Interviewer: The target is a helix-turn-helix transcriptional regulator from Acetobacteraceae.

Target sequence: MSLATRLRTLREHATLGQAEVAAALDVSIPTVSEWESGKKKPSRHRIPALARLFGVSTDYLLSGQELRLPDRDENGEEESLVALYRAADREVKIAVMTLLRAASDKN

Starting minibinder: SKEAEKLLEQLDRRLAAYIEEKFSEHGVSDATIRRLKRRSIRAVRRVRRRSGSALDVVPAYNTLFRAAKFAVRLMQ

Modelled complex:
């Protein structure tokens, strides 16, 4: 899978339009379109921002080494959520646990 | 930038709306739903404050959105 295809897939999974990615990275919409078509590559200095925007490692973004996307890897979805939780800010951790406890209490 | 603030407003609304709609559908009380929304917004605001960058908050939204989706799945 190419970098261009990974960028498009990540954007669609985040339910963002190209205009929203352009706004987040302070670039033009045609620039994002050219990245996703493979016509141009993002500058190396933009790779950390793209990785940050989509919540993936720069290694995944650059190498294409597979990080399972939630909808394509049922076996890895819980593992992926645990990894996100462990990396999260303390307040985000608390909010995650609050959501999960509310669901558990409802059962 | 102005466009980045617009993105963050959209993400706030999407997360709050998802919690409201899906937890309400499963009979979670309004009081609990308000607490879940407040807690989630506070968490994102803390990340915003610490980083100063809109780009640092999108991973926090992704984490919370995925946790909310997983919680809903547990209630089904």

Designer: All structures and binding outcomes here are computed, not measured.

Interviewer: Suppose K6R and R66Q enter the binder together. What happens to its binding?

Designer: Binder Lys6 has no lasting target contact, while Arg66 hydrogen-bonds to target Ser80. Binding likely improves, and this becomes the reference. Arg6 stays clear of the target, and Gln66 rests against target Leu84. A shorter, neutral side chain may suit that spot, though the mutations aren't tested separately.

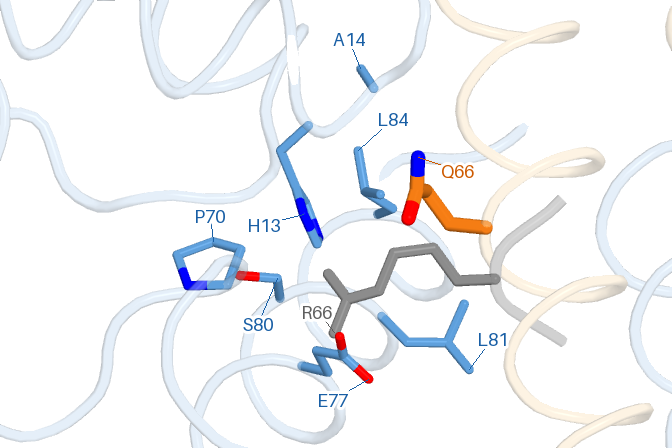
R66Q near target Ser80 and Leu84, with the old side chain gray, the new one orange and target residues blue. Dashes in these pictures mark polar contacts in a single prediction; only those that persist from model to model count as bonds in the text.

Interviewer: Can you tell me whether A54L with F70L damages the interface?

Designer: Binder Ala54 makes no regular contact, and Phe70 lies against target Glu78, Leu81 and Leu100. The pair likely benefits binding, so both carry forward. Leu54 reaches target Ala23 and Ala24, while Leu70 keeps the leucine contacts. Covering those small alanines plausibly adds hydrophobic burial, but either mutation could contribute.

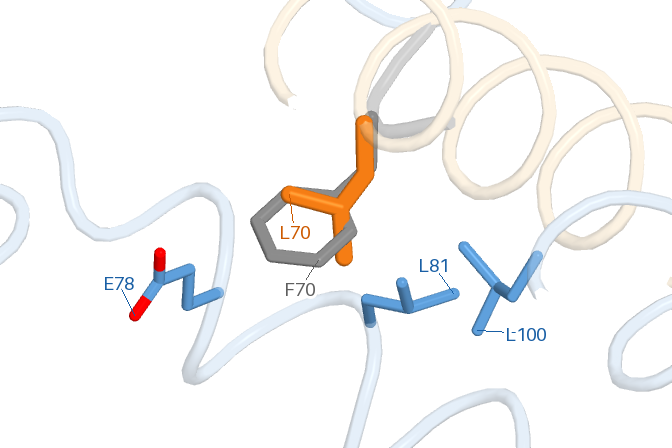
F70L with target Glu78, Leu81 and Leu100.

Interviewer: Does an I19N, N62R variant hold on as well as the reference?

Designer: Binder Ile19 contacts target Leu99. Asn62 touches target Ala14 and hydrogen-bonds to the Leu53 backbone. The variant is predicted to hold far less well and is dropped. Arg62 adds a backbone bond to target Phe54, but Asn19 only grazes Leu99. I suspect that losing hydrophobic cover there outweighs the extra bond.

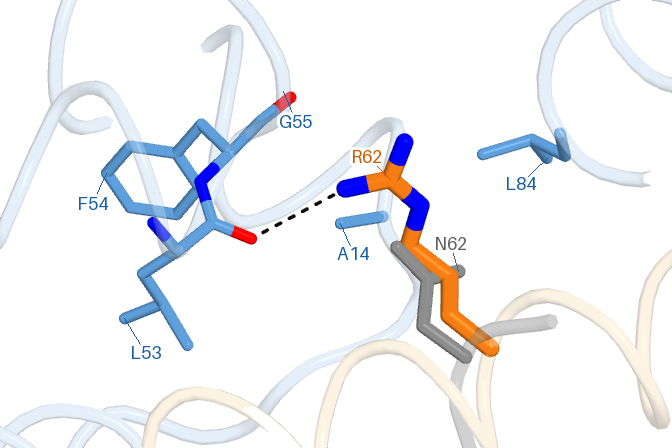
N62R with target Ala14, Leu53 and Phe54.

Interviewer: Give a verdict on L54E plus F65Y: tighter, looser or the same?

Designer: Binder Leu54 covers target Ala23 and Ala24, and Phe65 leans on target Thr15. Much looser, by prediction, so neither stays. Glu54 loses the alanines, and Tyr65 only brushes target Ala14 and Thr15. A carboxylate is probably a poor partner for methyl groups, and the added hydroxyl may hinder the ring's fit.

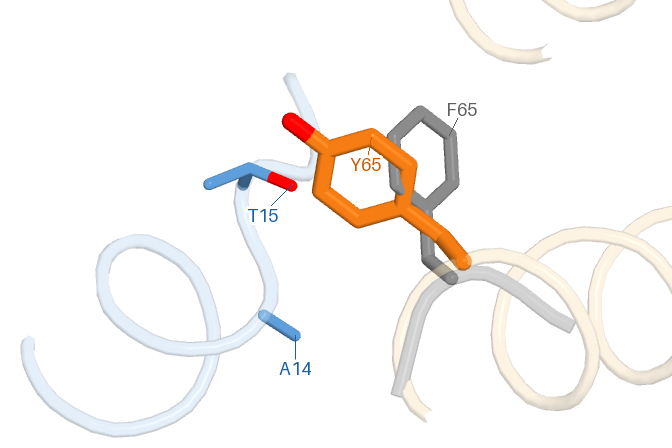
F65Y beside target Ala14 and Thr15.

Interviewer: What would happen with E3K and V58L?

Designer: Binder Glu3 is away from the interface, and Val58 touches target Leu16, Ala24 and Leu53. Binding would likely improve, making this the new reference. Lys3 makes no stable contact. Leu58 sits against target Leu16, Glu20 and Leu53, and binder Leu11 now reaches Leu16 too. The longer side chain may complete a hydrophobic cluster, although the charge reversal could also matter.

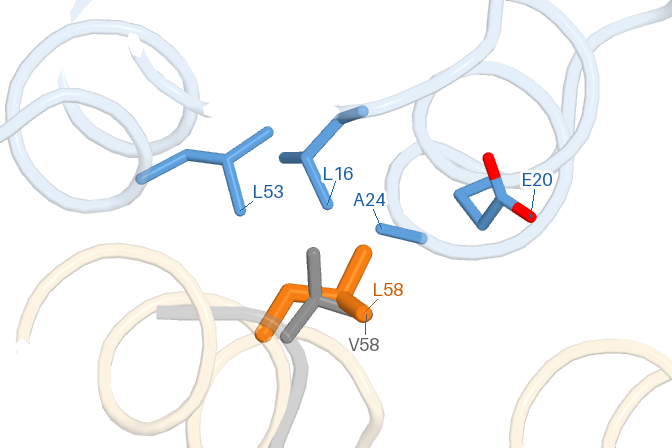
V58L among target Leu16, Glu20, Ala24 and Leu53.

Interviewer: Do Y18F and L36N harm the interface?

Designer: Binder Tyr18 doesn't engage the target, while Leu36 meets target Thr98, Leu99 and Ala102. Binding likely holds about level, and the reference is unchanged. Phe18 stays out of contact. Asn36 keeps Thr98 and Leu99 and bonds to the latter's backbone, while binder Phe23 takes up Ala102. Those adjustments may offset the lost leucine.

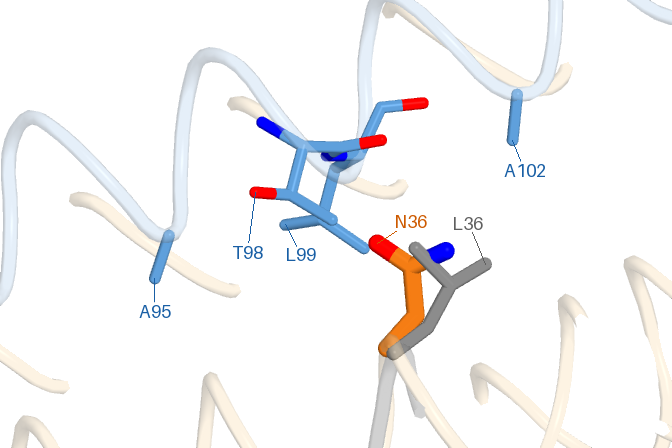
L36N with target Thr98, Leu99 and Ala102.

Interviewer: With L54F and K69Q, does the binder hold on as well?

Designer: Binder Leu54 sits on the target's alanine pair, and Lys69 hydrogen-bonds to target Thr15 and the His13 backbone. The predicted hold is far weaker, so both are discarded. Phe54 still covers the alanines, while Gln69 keeps only the His13 bond. Lysine's reach or charge may matter, or the ring may fit less comfortably.

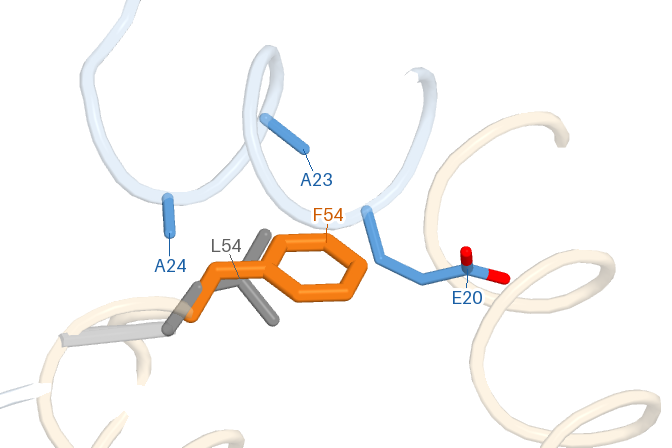
L54F over target Ala23 and Ala24.

Interviewer: Tighter, looser or the same for Q66R with A67K?

Designer: Binder Gln66 now only skims target residues including Ser80 and Leu84, and Ala67 nestles against target Val96. The prediction is far looser, and the pair is rejected. No reliable bound arrangement emerges. Since the starting design accommodates Arg66, I suspect Lys67, which brings bulk and charge to a close hydrophobic contact.

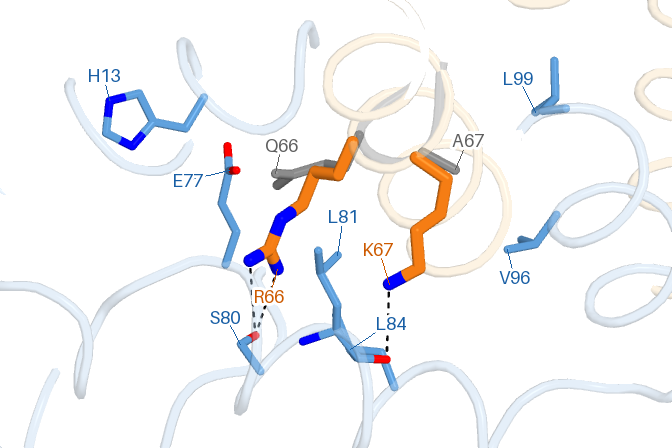
A67K and Q66R with target Ser80, Leu81, Leu84 and Val96.

Interviewer: Suppose we introduce L58P and M75Y. How does binding respond?

Designer: Binder Leu58 contacts target Leu16, Glu20 and Leu53, and Met75 contacts target Ala103 and Lys106. Binding would probably weaken greatly, so the reference stands. Pro58 touches only target Ala24, and Tyr75 trades Lys106 for Ser104. Proline leaves the leucine cluster unfilled and may distort the binder's third helix, though tyrosine could share the blame.

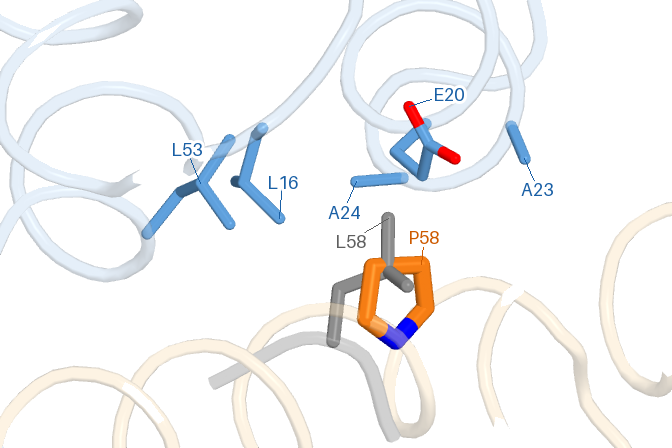
L58P with target Leu16, Glu20, Ala24 and Leu53.

Interviewer: Would L11R with R39G damage the interface?

Designer: Binder Leu11 touches target Leu16 and Glu20, and Arg39 lies along target Ile94, Ala95 and Thr98. Binding likely suffers badly, and neither is kept. Arg11 bonds to target Thr15 and forms a salt bridge with Glu20, but binder Arg14 loses those same partners. The new bonds may merely replace existing ones, while Gly39 gives up most contact and may destabilize its helix.

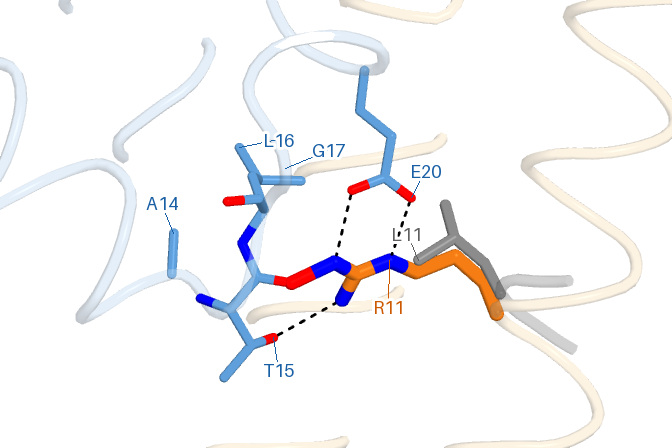
L11R near target Thr15, Leu16 and Glu20.

Interviewer: Does the L55I, Q66I variant keep its grip?

Designer: Binder Leu55 rests on target Ala24 and Ala49, while Gln66 makes only glancing contacts. The modelled grip is far weaker, so the variant is set aside. Ile55 keeps both alanines, and Ile66 meets target Leu81. The contacts don't explain this loss.

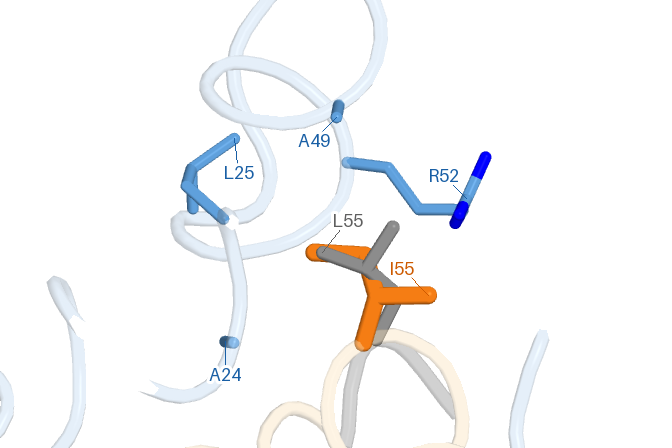
L55I with target Ala24 and Ala49.

Interviewer: Your verdict on T63I and F65K?

Designer: Binder Thr63 sits against target Leu84 and Val92, and Phe65 against target Thr15. Far looser is the prediction, and neither carries forward. Ile63 meets target Leu81, Leu84, Tyr85 and Val96, but Lys65 scarcely reaches Thr15, and binder Leu11 loses target Leu16. As with tyrosine, replacing Phe65 may loosen that region, or isoleucine may shift the binder's seating.

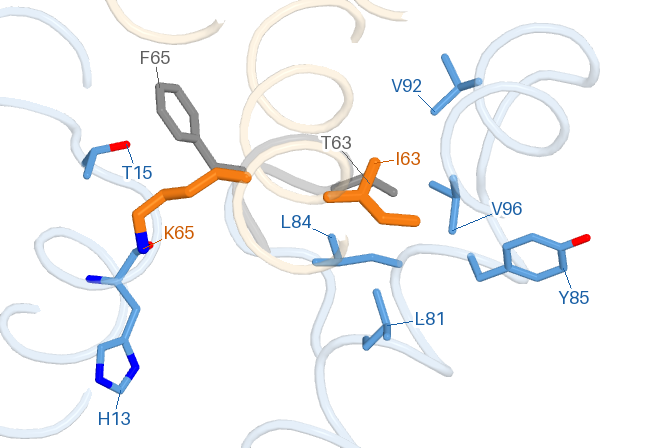
T63I and F65K with target Thr15, Leu81, Leu84, Tyr85 and Val96.

Interviewer: What if L11V and L54H are introduced?

Designer: Binder Leu11 lies against target Leu16 and Glu20, and Leu54 against target Ala23 and Ala24. Binding would probably fall sharply, so both leucines stay. Val11 just brushes Leu16, and His54 hardly meets the alanines. Valine seems too short, and histidine perhaps too polar or awkwardly shaped.

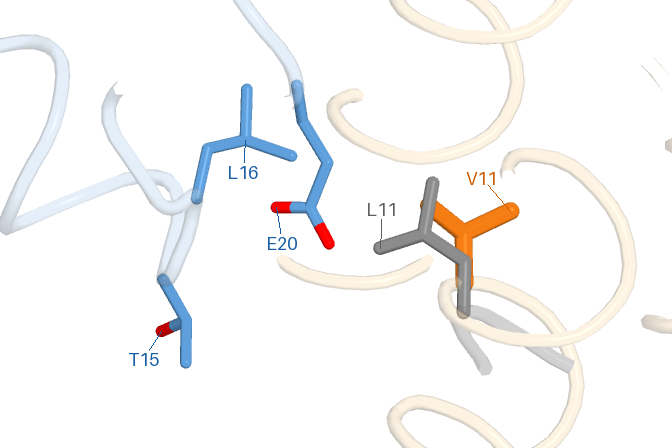
L11V near target Leu16 and Glu20.

Interviewer: Can you say whether R14Y with R46A hurts the interface?

Designer: Binder Arg14 bonds to the target's Thr15 backbone and pairs with Glu20. Arg46 pairs with target Asp89 and touches Glu91. Binding likely suffers greatly, and the arginines are retained. Tyr14 finds no lasting partner, and Ala46 keeps only Glu91. Removing positive charge opposite both acidic sites is the probable cause.

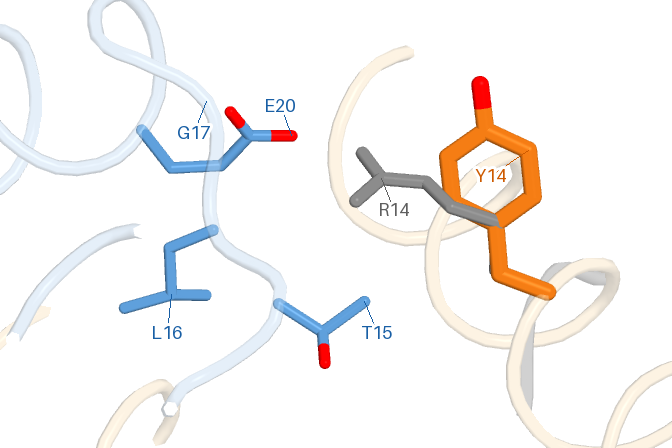
R14Y near target Thr15 and Glu20.

Interviewer: Does L36N combined with L55F hold on as well as the reference?

Designer: Binder Leu36 contacts target Thr98, Leu99 and Ala102, and Leu55 contacts target Ala24 and Ala49. It is predicted to hold less well and isn't adopted. Asn36 behaves as before. Phe55 leaves Ala24 for target Leu25 and Arg52, keeping Ala49. Because L36N appears tolerated alongside Y18F, the bulky ring is the likelier cause.

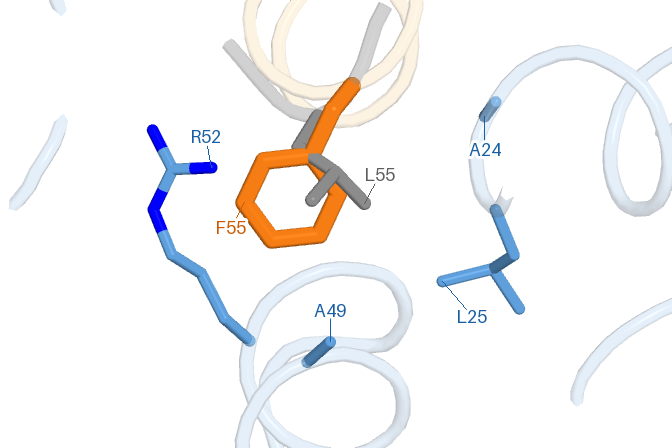
L55F with target Ala24, Leu25, Ala49 and Arg52.

Interviewer: Tighter, looser or the same with I19L and V47M?

Designer: Binder Ile19 touches target Leu99, and Val47 touches target Asp89. Predicted binding is about the same, so the reference remains. Leu19 and Met47 keep those partners. Unlike asparagine, leucine preserves the hydrophobic character at position 19, which may be what counts.

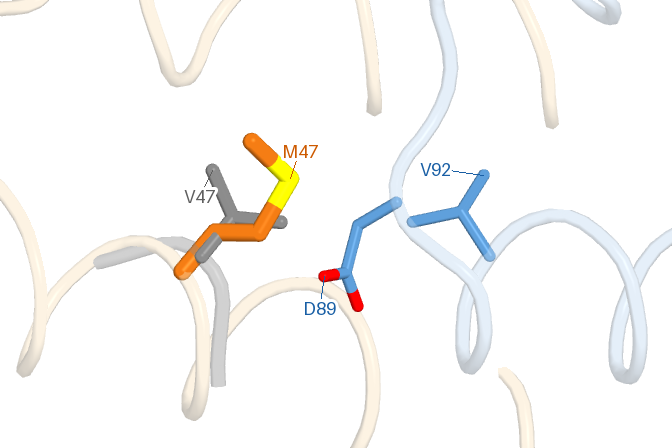
V47M beside target Asp89 and Val92.

Interviewer: Suppose the binder takes L55Q and T63R. What follows?

Designer: Binder Leu55 covers target Ala24 and Ala49, and Thr63 fits against target Leu84 and Val92. Binding would likely weaken drastically, and the pair is dropped. The complex has no dependable predicted arrangement, so new contacts are unknown. Both mutations put long polar side chains against nonpolar surfaces, and either might be disruptive.

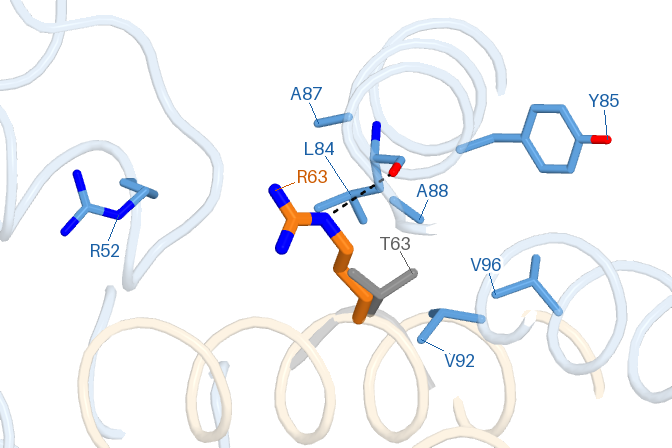
T63R with target Leu84, Tyr85, Val92 and Val96.

Interviewer: Do L11T and L58N damage the interface?

Designer: Binder Leu11 and Leu58 share target Leu16 and Glu20, and Leu58 also reaches Leu53. Binding likely suffers severely, so neither is kept. Thr11 and Asn58 both lose consistent contact, and binder Arg14 loses its salt bridge to target Glu20. Smaller polar side chains probably cannot sustain the cluster.

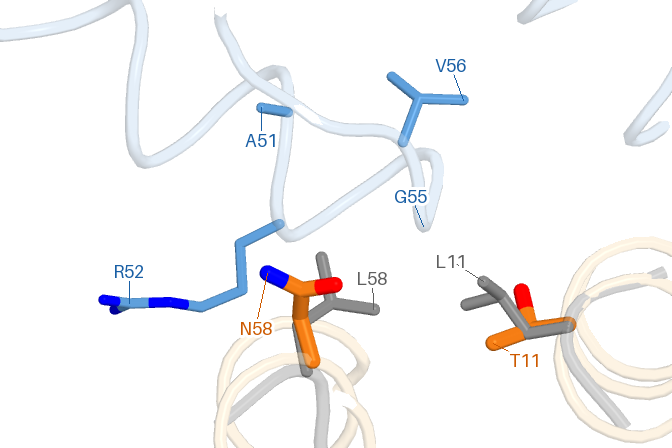
L58N and L11T, with the old binder overlaid on the new pose, and target Ala51, Arg52, Gly55 and Val56.

Interviewer: Which design comes out best overall?

Designer: The reference from round five, carrying E3K, K6R, A54L, V58L, R66Q and F70L. Its interface is confidently modelled, and its predicted binding is far better than the starting design's.

Final sequence: SKKAERLLEQLDRRLAAYIEEKFSEHGVSDATIRRLKRRSIRAVRRVRRRSGSLLDVLPAYNTLFQAAKLAVRLMQ

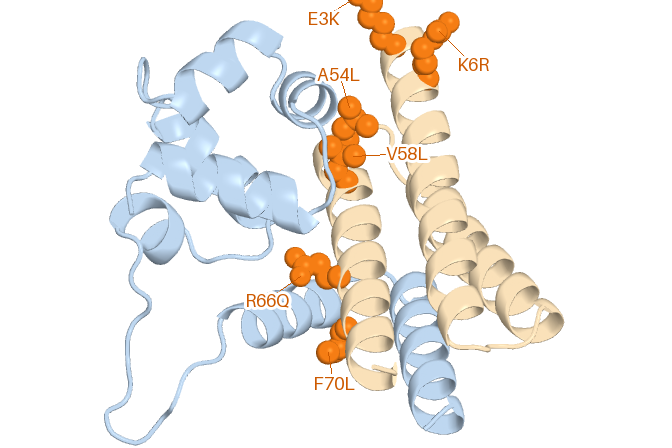
The final complex, with the target pale blue, the binder pale orange and side chains differing from the start as orange spheres.

Interviewer: What does this target want from a binder?

Designer: The predictions favor leucines at binder positions 11, 54, 55 and 58, covering target Leu16, Ala23, Ala24, Ala49 and Leu53. Along the target's Val92 to Leu100 stretch, they favor isoleucine or leucine at binder position 19, compact Thr63 and Ala67, and Leu70. Binder positions 36 and 47 look more forgiving.

Around those patches, they favor keeping binder Arg14 and Arg46 opposite target Glu20 and Asp89, Arg39 along target Ile94 to Thr98, and Phe65 and Lys69 beside target Thr15. They disfavor polar or aromatic replacements for the clustered leucines, long charged side chains at binder positions 63 and 67, and proline or glycine at helical contacts. Since mutations come in pairs, these single-position preferences remain inferences.